Edits to an antibody Fv directed at PilZ

The target was the pilus assembly protein PilZ from Methylobacterium.

Target sequence: MRENRRGVFRKNAFTFGAVLLDGGEVSCLVWDATEVGAQIEVDGDHVVPDRFPLRVSAGAEPRAAAVAWRRSRRIGIAFEG

Starting Fv, with heavy (HC) and light (LC) chains each numbered sequentially: VH: EVQLVESGGGLVQPGGSLRLSCAASEFTFSSSTMSWVRQAPGKGLEWVSVIEFDGSIDYADSVKGRFTISRDNSKNTLYLQMNSLRAEDTGVYYCARQRGGYFDYWGQGTLVTVSS VL: DIQMTQSPSSLSASVGDRVTITCQASQDIRDILNWYQQKPGKAPKLLIFDADILETGVPSRFSASGSGTDFTFTISSLQPEDIATYYCHQGLYFPLTFGQGTRLEIK

Co-folded model of the target and the binder:
């Protein structure tokens, strides 16, 4: 529903990602992902720790991420290693 | 502070061409997503095109096939090649830095006038 | 394409008034709705992103709320320097689209 996989009149400006926590995955939107960092938006009131594995898109390998900044639902991260 | 300076606007006849430039400074241009946004005189804002840090490109339907966005990371410069110009392309063209679904910095704009 | 409709198209208000502008998206855009201020002869300036997050340096009299399709922008106590046209903008799907703008005047 949120995305139109047919693509006739729109395509996503983001990718669907996931924050990998001990209790399972937490869905997020990912913007501006580069080799060194990204900006994510996490749904709801989930508590996101200062370090976590982040999957930036469907099928991507998780990468270790550290929080660089937080602003409400938006979190800037730097990739470690 | 982030600076974006557009240039290359001017008066051109319908069917003509112009190339706009946007000189960027005081941020890492090569890792940034950039857009062009235009505004017809007395009218609202219209997104024109985006080029992402990884080279991915998209266009508004009204300009597809006529406009080409590009970047030269070695010169910290964003470009818009505008061909087959029409009267409805008249307006101020802004260069904007795009973050997470919003435009956090804008240039001053350059005026394009398409008139006989 | 996602249509963004602002209301009203123009309004006049007095210094100190509470001003409210609404924006409606033709499809669900989650909270990816931004507000820009454009003063006469100037480039737009980002005020609010993600429906309710105030950009750094923006005065606290500006606020906004909403999600899905219905969004509201508020100036709690209008100041003379707030004369501008205000635009909403959805950033979730290409093509990125703006509302038609709301021209605000001081009476």
């Amino acid at each position: 529903m949120r995305e139109n996989r047919r693509g006739v009149f729109r395509k996503n400006a983001f990718t669907f990602g996931a924050v990998l926590l001990d209790g399972g995955e937490v869905s997020c939107l990912v913007w501006d992902a580069t080799e060194v960092g990204a900006q994510i938006e996490v749904d709801g009131d989930h508590v996101v720790p200062d370090r976590f594995p982040l999957r930036v898109s469907a099928g991507a390998e998780p990468r270790a991420a550290a929080v660089a900044w937080r602003r409400s639902r938006r979190i800037g991260i730097a990739f470690e290693g | 502070e982030v600076q974006l300076v557009e240039s290359g606007g001017g008066l051109v006849q319908p069917g003509g061409s112009l190339r706009l430039s946007c000189a960027a400074s005081e941020f890492t241009f090569s890792s940034s997503t950039m857009s062009w946004v235009r505004q017809a005189p007395g009218k609202g804002l219209e997104w024109v095109s985006v080029i992402e840090f990884d080279g991915s490109i998209d266009y508004a339907d009204s300009v597809k096939g006529r406009f080409t966005i590009s970047r030269d990371n070695s010169k910290n410069t964003l470009y818009l090649q505008m061909n087959s110009l029409r009267a409805e392309d008249t307006g101020v063209y802004y260069c904007a830095r795009q973050r997470g679904g919003y435009f956090d910095y804008w240039g001053q704009g350059t005026l394009v006038t398409v008139s006989s | 394409d996602i249509q963004m409709t602002q209301s009203p198209s123009s309004l006049s208000a007095s210094v100190g008034d509470r001003v409210t502008i609404t924006c409606q998206a033709s499809q669900d855009i989650r909270d990816i709705l931004n507000w820009y201020q454009q003063k006469p002869g100037k480039a737009p300036k980002l005020l609010i992103f993600d429906a309710d997050i105030l950009e750094t340096g923006v005065p606290s009299r500006f606020s906004a709320s909403g999600s899905g399709t219905d969004f509201t922008f508020t100036i709690s106590s209008l100041q003379p320097e707030d004369i501008a046209t205000y635009y909403c903008h959805q950033g979730l799907y290409f093509p990125l689209t703006f509302g038609q703008g709301t021209r605000l005047e001081i009476k």

All structures and changes in binding were predicted by computation, and none was confirmed by measurement.

The first variant had leucine in place of HC Phe53, which lay against target Ala33 and Thr34, and tryptophan in place of HC Asp58, which grazed target Lys11. It was predicted to perform better than the starting Fv and became the working design, which only a better variant could replace. The leucine rested on target Asp32 and Thr34, the tryptophan covered Lys11, and HC Thr33 gained a hydrogen bond to target Asp32. Burial of the lysine's aliphatic stem may have contributed.

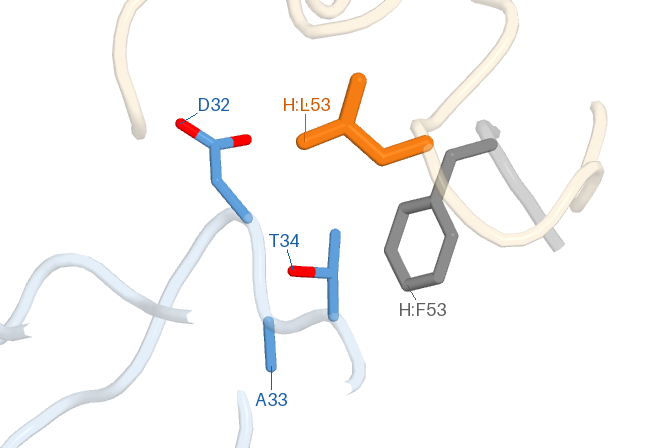
Leucine (orange) in place of HC Phe53 (gray), with target Asp32, Ala33 and Thr34 (blue). The close-ups each come from a single predicted structure, whose polar contacts are dashed; the description keeps to bonds found in a majority of the models.

Phenylalanine was next put in place of both HC Leu53, on target Asp32 and Thr34, and LC Arg30, on target Leu29. Modelling suggested a far less potent binder than the working design. HC Phe53 kept the leucine's partners and LC Phe30 added target Phe16, but HC Thr33 lost its hydrogen bond. The added aromatic contact apparently did not compensate.

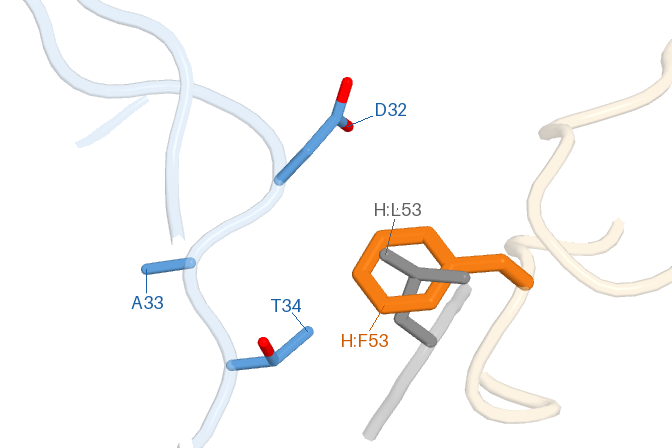
Phenylalanine in place of HC Leu53, with target Asp32, Ala33 and Thr34.

Glutamate in place of LC Gln27, hydrogen-bonded to target Arg10, was paired with leucine in place of LC Phe94, which spanned target Lys11, Asn12 and Ala13. Predicted binding was far inferior to that of the working design. The glutamate formed a salt bridge with Arg10, while the leucine kept a backbone hydrogen bond to Lys11 but no longer covered Asn12 or Ala13. Losing the broad ring may have been costly.

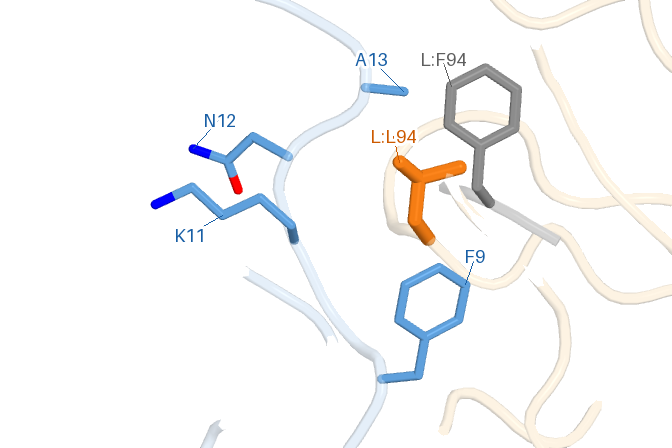
Leucine in place of LC Phe94, with target Lys11, Asn12 and Ala13.

Another variant had glutamate in place of HC Leu53, beside target Asp32 and Thr34, and tyrosine in place of framework LC Phe49, against target Arg71. These edits were predicted to weaken binding greatly. No reliable complex emerged, although repulsion between the glutamate and Asp32 was a plausible cause.

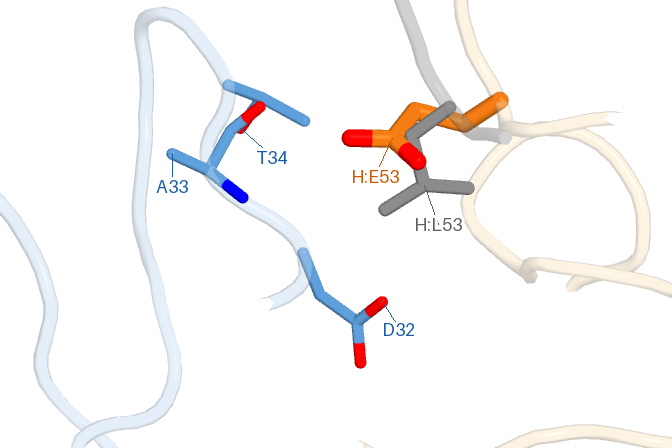
Glutamate in place of HC Leu53, overlaid on the working design's pose, with target Asp32 and Thr34.

Glutamate was again put in place of LC Gln27, the partner of target Arg10, now with valine in place of LC Ile32, which touched target Leu29 and Trp31. Computed affinity fell. The salt bridge to Arg10 formed, but the shorter valine reached only Trp31, and contacts elsewhere with target Asp32, Arg71 and Arg74 were lost. Looser hydrophobic packing was one possible reason.

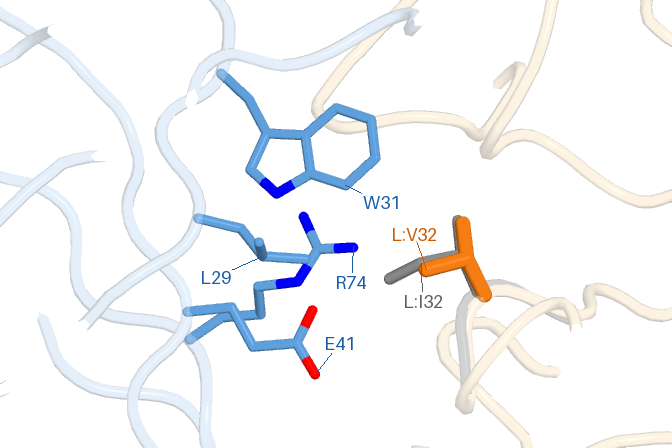
Valine in place of LC Ile32, with target Leu29 and Trp31.

Asparagine in place of LC Asp50, which bonded to target Arg73 and Arg74, accompanied phenylalanine in place of LC Ile53, which lay on target Arg71 and Ser72. The variant was predicted to perform far worse than the working design, and its placement was uncertain. The ring may have fitted poorly, and asparagine could not have kept the salt bridge to Arg74.

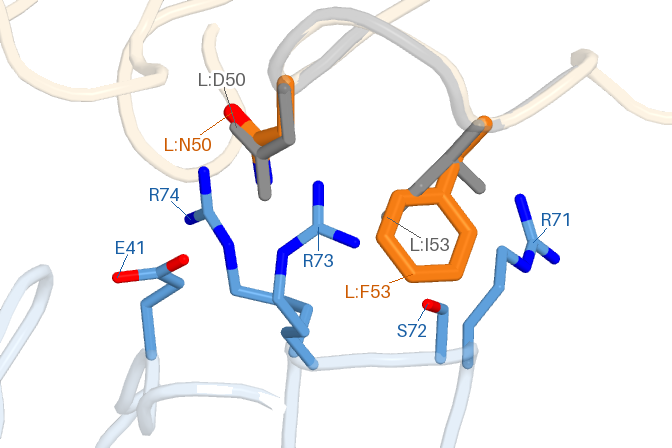
Asparagine and phenylalanine in place of LC Asp50 and Ile53, overlaid on the working design's pose, with target Arg71 through Arg74.

Isoleucine was put in place of HC Arg99, which skimmed target Asp32, Gln39 and Arg74, and tryptophan in place of LC Phe94, on target Lys11 through Ala13. The computation indicated a far less potent binder. With no dependable structure, contacts could not explain the result.

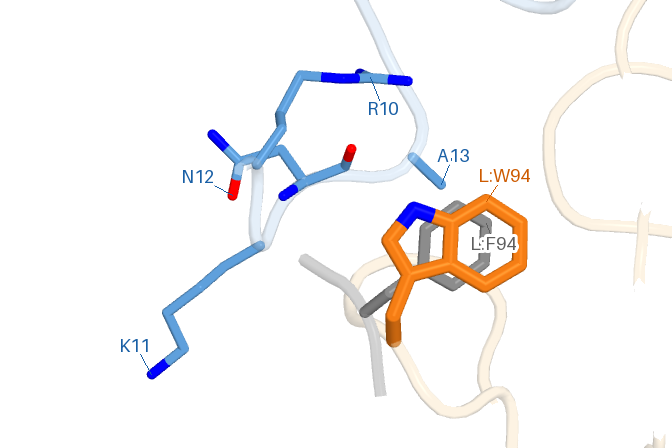
Tryptophan in place of LC Phe94, with target Arg10 through Ala13.

Histidine in place of HC Gly100, which made a backbone hydrogen bond to target Asp32, came with valine in place of LC Phe94, on target Lys11 through Ala13. Expected binding was far inferior to that of the working design, and the complex was poorly defined. Histidine may have crowded the target, and valine probably covered less than the ring had.

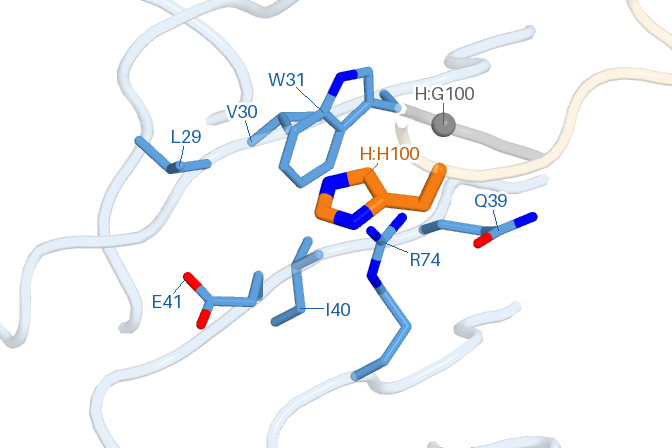
Histidine in place of HC Gly100, overlaid on the working design's pose, with target Trp31, Gln39 and Arg74.

Histidine in place of HC Thr33, hydrogen-bonded to target Asp32, was combined with methionine in place of LC Tyr93, which rested on target Arg10 and Asn12. Binding was predicted to weaken sharply. The modelled complex was too uncertain to show why.

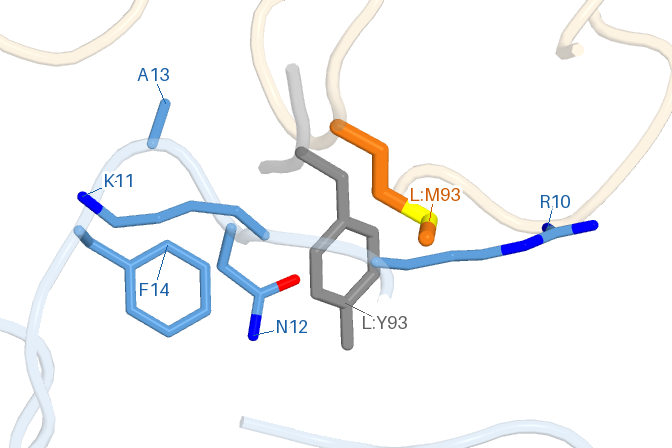
Methionine in place of LC Tyr93, with target Arg10 through Phe14.

The next variant carried asparagine in place of HC Trp58, on target Lys11, and isoleucine in place of HC Gly100, bonded to target Asp32. Computed affinity fell steeply. No trustworthy arrangement was found, but lost cover over Lys11 and added bulk at the glycine site were both plausible liabilities.

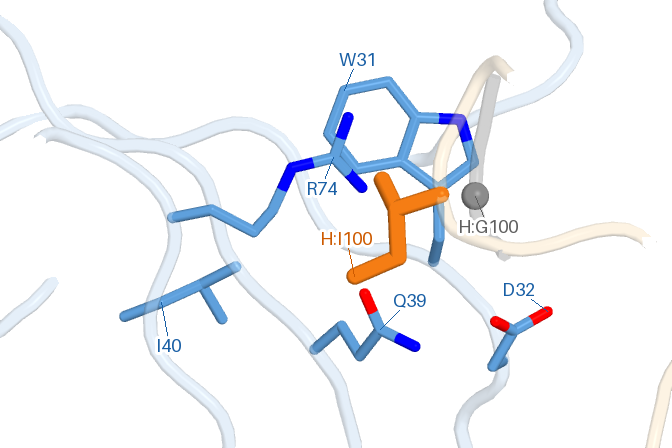
Isoleucine in place of HC Gly100, overlaid on the working design's pose, with target Trp31, Asp32 and Gln39.

Glycine was put in place of HC Arg99, which brushed target Asp32, Gln39 and Arg74, and lysine in place of HC Gly101, which just reached target Trp31. The variant was predicted to perform far worse than the working design and had no settled placement. Lysine may have been too long for the site or repelled by Arg74.

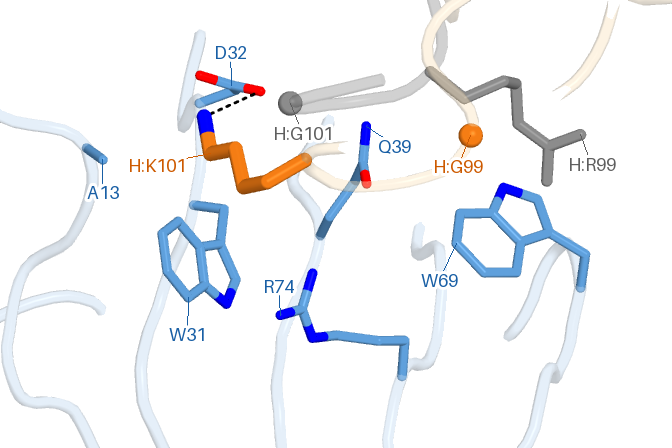
Glycine and lysine in place of HC Arg99 and Gly101, with target Trp31, Asp32 and Arg74.

Alanine in place of HC Gly100, bonded to target Asp32, came with phenylalanine in place of HC Tyr102, against target Arg74. Modelling suggested a far less potent binder. The alanine met target Trp31 and Gln39 and traded the backbone hydrogen bond to Asp32 for one to Arg74, which the phenylalanine only grazed. Even a methyl group may have displaced the loop, although neither edit was tested alone.

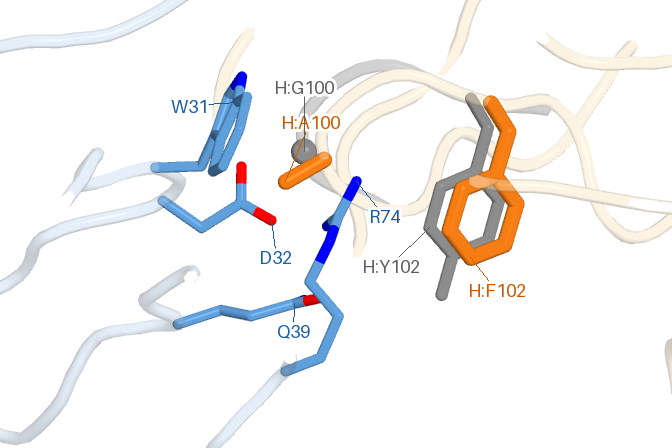
Alanine and phenylalanine in place of HC Gly100 and Tyr102, with target Trp31, Asp32, Gln39 and Arg74.

Proline in place of HC Gly101, at the edge of target Trp31, accompanied tyrosine in place of LC Phe94, on target Lys11 through Ala13. Predicted binding was superior to that of the working design, and both edits were carried forward. The proline lay against target Trp31 and Arg74, while the tyrosine kept the backbone hydrogen bond to Lys11 and the contact with Ala13. Proline's compact ring may have filled a gap and stiffened the loop, but its share was not isolated.

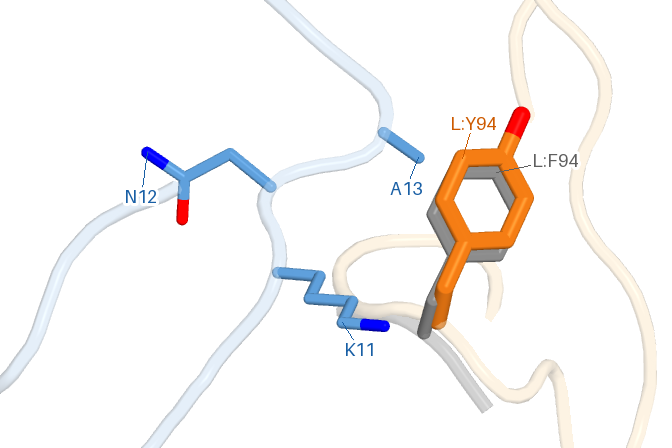
Tyrosine in place of LC Phe94, with target Lys11, Asn12 and Ala13.

Asparagine was put in place of both HC Thr33, hydrogen-bonded to target Asp32, and LC Ile53, on target Arg71 and Ser72. The edits were predicted to weaken binding greatly. HC Asn33 kept the bond, but LC Asn53 hardly reached either partner, suggesting that the isoleucine's nonpolar fit mattered.

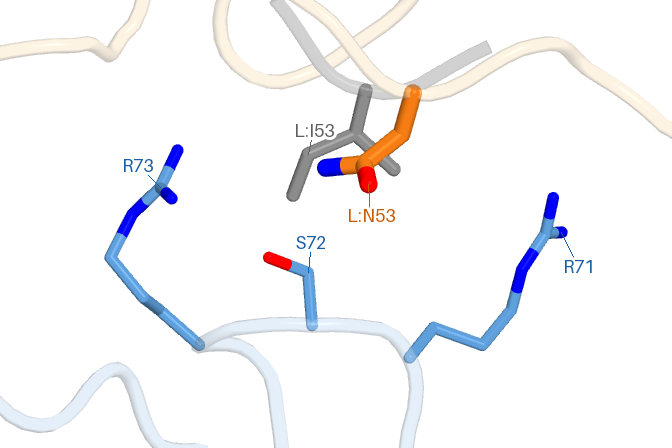
Asparagine in place of LC Ile53, with target Arg71, Ser72 and Arg73.

Lysine in place of HC Thr33, the partner of target Asp32, was paired with glutamine in place of HC Tyr102, on target Arg74. Computed affinity rose, and this variant became the working design. The lysine formed a salt bridge with Asp32, and the glutamine a hydrogen bond to Arg74. Together these probably outweighed the close approach of like-charged HC Glu52 to Asp32.

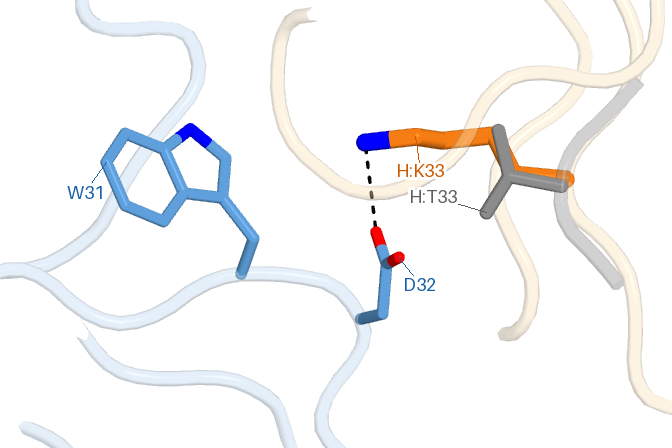
Lysine in place of HC Thr33, with target Trp31 and Asp32.

Leucine in place of HC Gln98, which grazed target Asp32, came with threonine in place of LC Asp50, which bonded to target Arg73 and Arg74 but sat near target Glu41. The variant was predicted to perform about on par with the working design and was not retained. The leucine made no lasting contact, while the threonine hydrogen-bonded to both arginines. Relief of repulsion from Glu41 may have offset the lost salt bridge to Arg74.

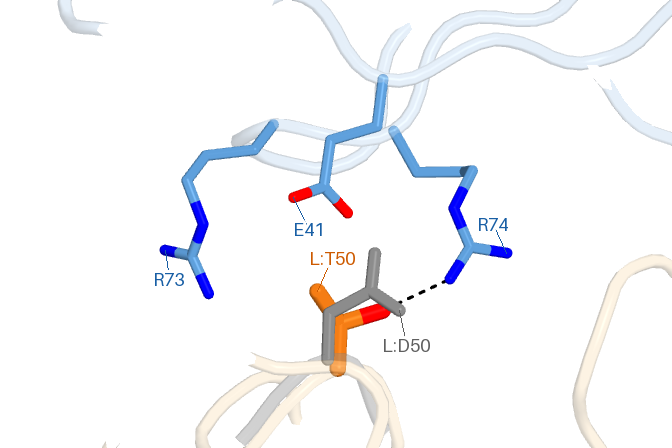
Threonine in place of LC Asp50, with target Glu41, Arg73 and Arg74.

The best design carried HC Lys33, Leu53, Trp58, Pro101 and Gln102 together with LC Tyr94. It was predicted to bind far better than the starting Fv, through a confidently modelled interface.

Final sequence: VH: EVQLVESGGGLVQPGGSLRLSCAASEFTFSSSKMSWVRQAPGKGLEWVSVIELDGSIWYADSVKGRFTISRDNSKNTLYLQMNSLRAEDTGVYYCARQRGPQFDYWGQGTLVTVSS VL: DIQMTQSPSSLSASVGDRVTITCQASQDIRDILNWYQQKPGKAPKLLIFDADILETGVPSRFSASGSGTDFTFTISSLQPEDIATYYCHQGLYYPLTFGQGTRLEIK

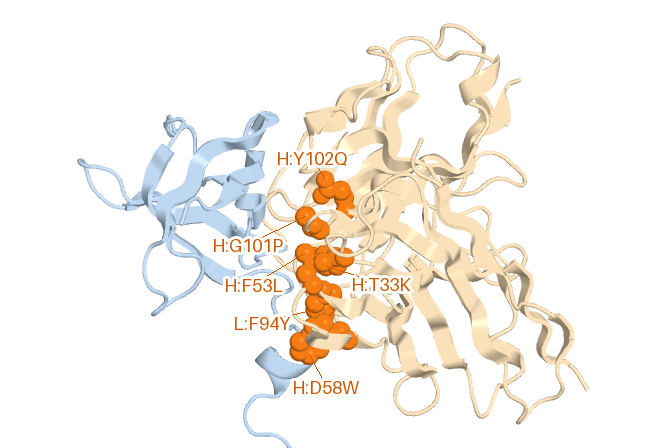
The final complex, with the target pale blue, the Fv pale orange and the edited side chains as orange spheres.

Although paired edits left individual contributions uncertain, the predictions favored a binder that met target Asp32 with lysine at HC 33, an aliphatic side chain at HC 53 and glycine at HC 100. They favored aromatic cover for target Arg10 through Ala13, from tryptophan at HC 58 and single rings at LC 93 and 94. Target Trp31 suited proline at HC 101 and isoleucine at LC 32. Target Arg71 through Arg74 suited isoleucine at LC 53 and polar partners, namely glutamine at HC 102 and aspartate or threonine at LC 50. The predictions disfavored variants with a side chain at HC 100, an acid at HC 53 or LC 27, lysine at HC 101, or tryptophan or an aliphatic residue at LC 94.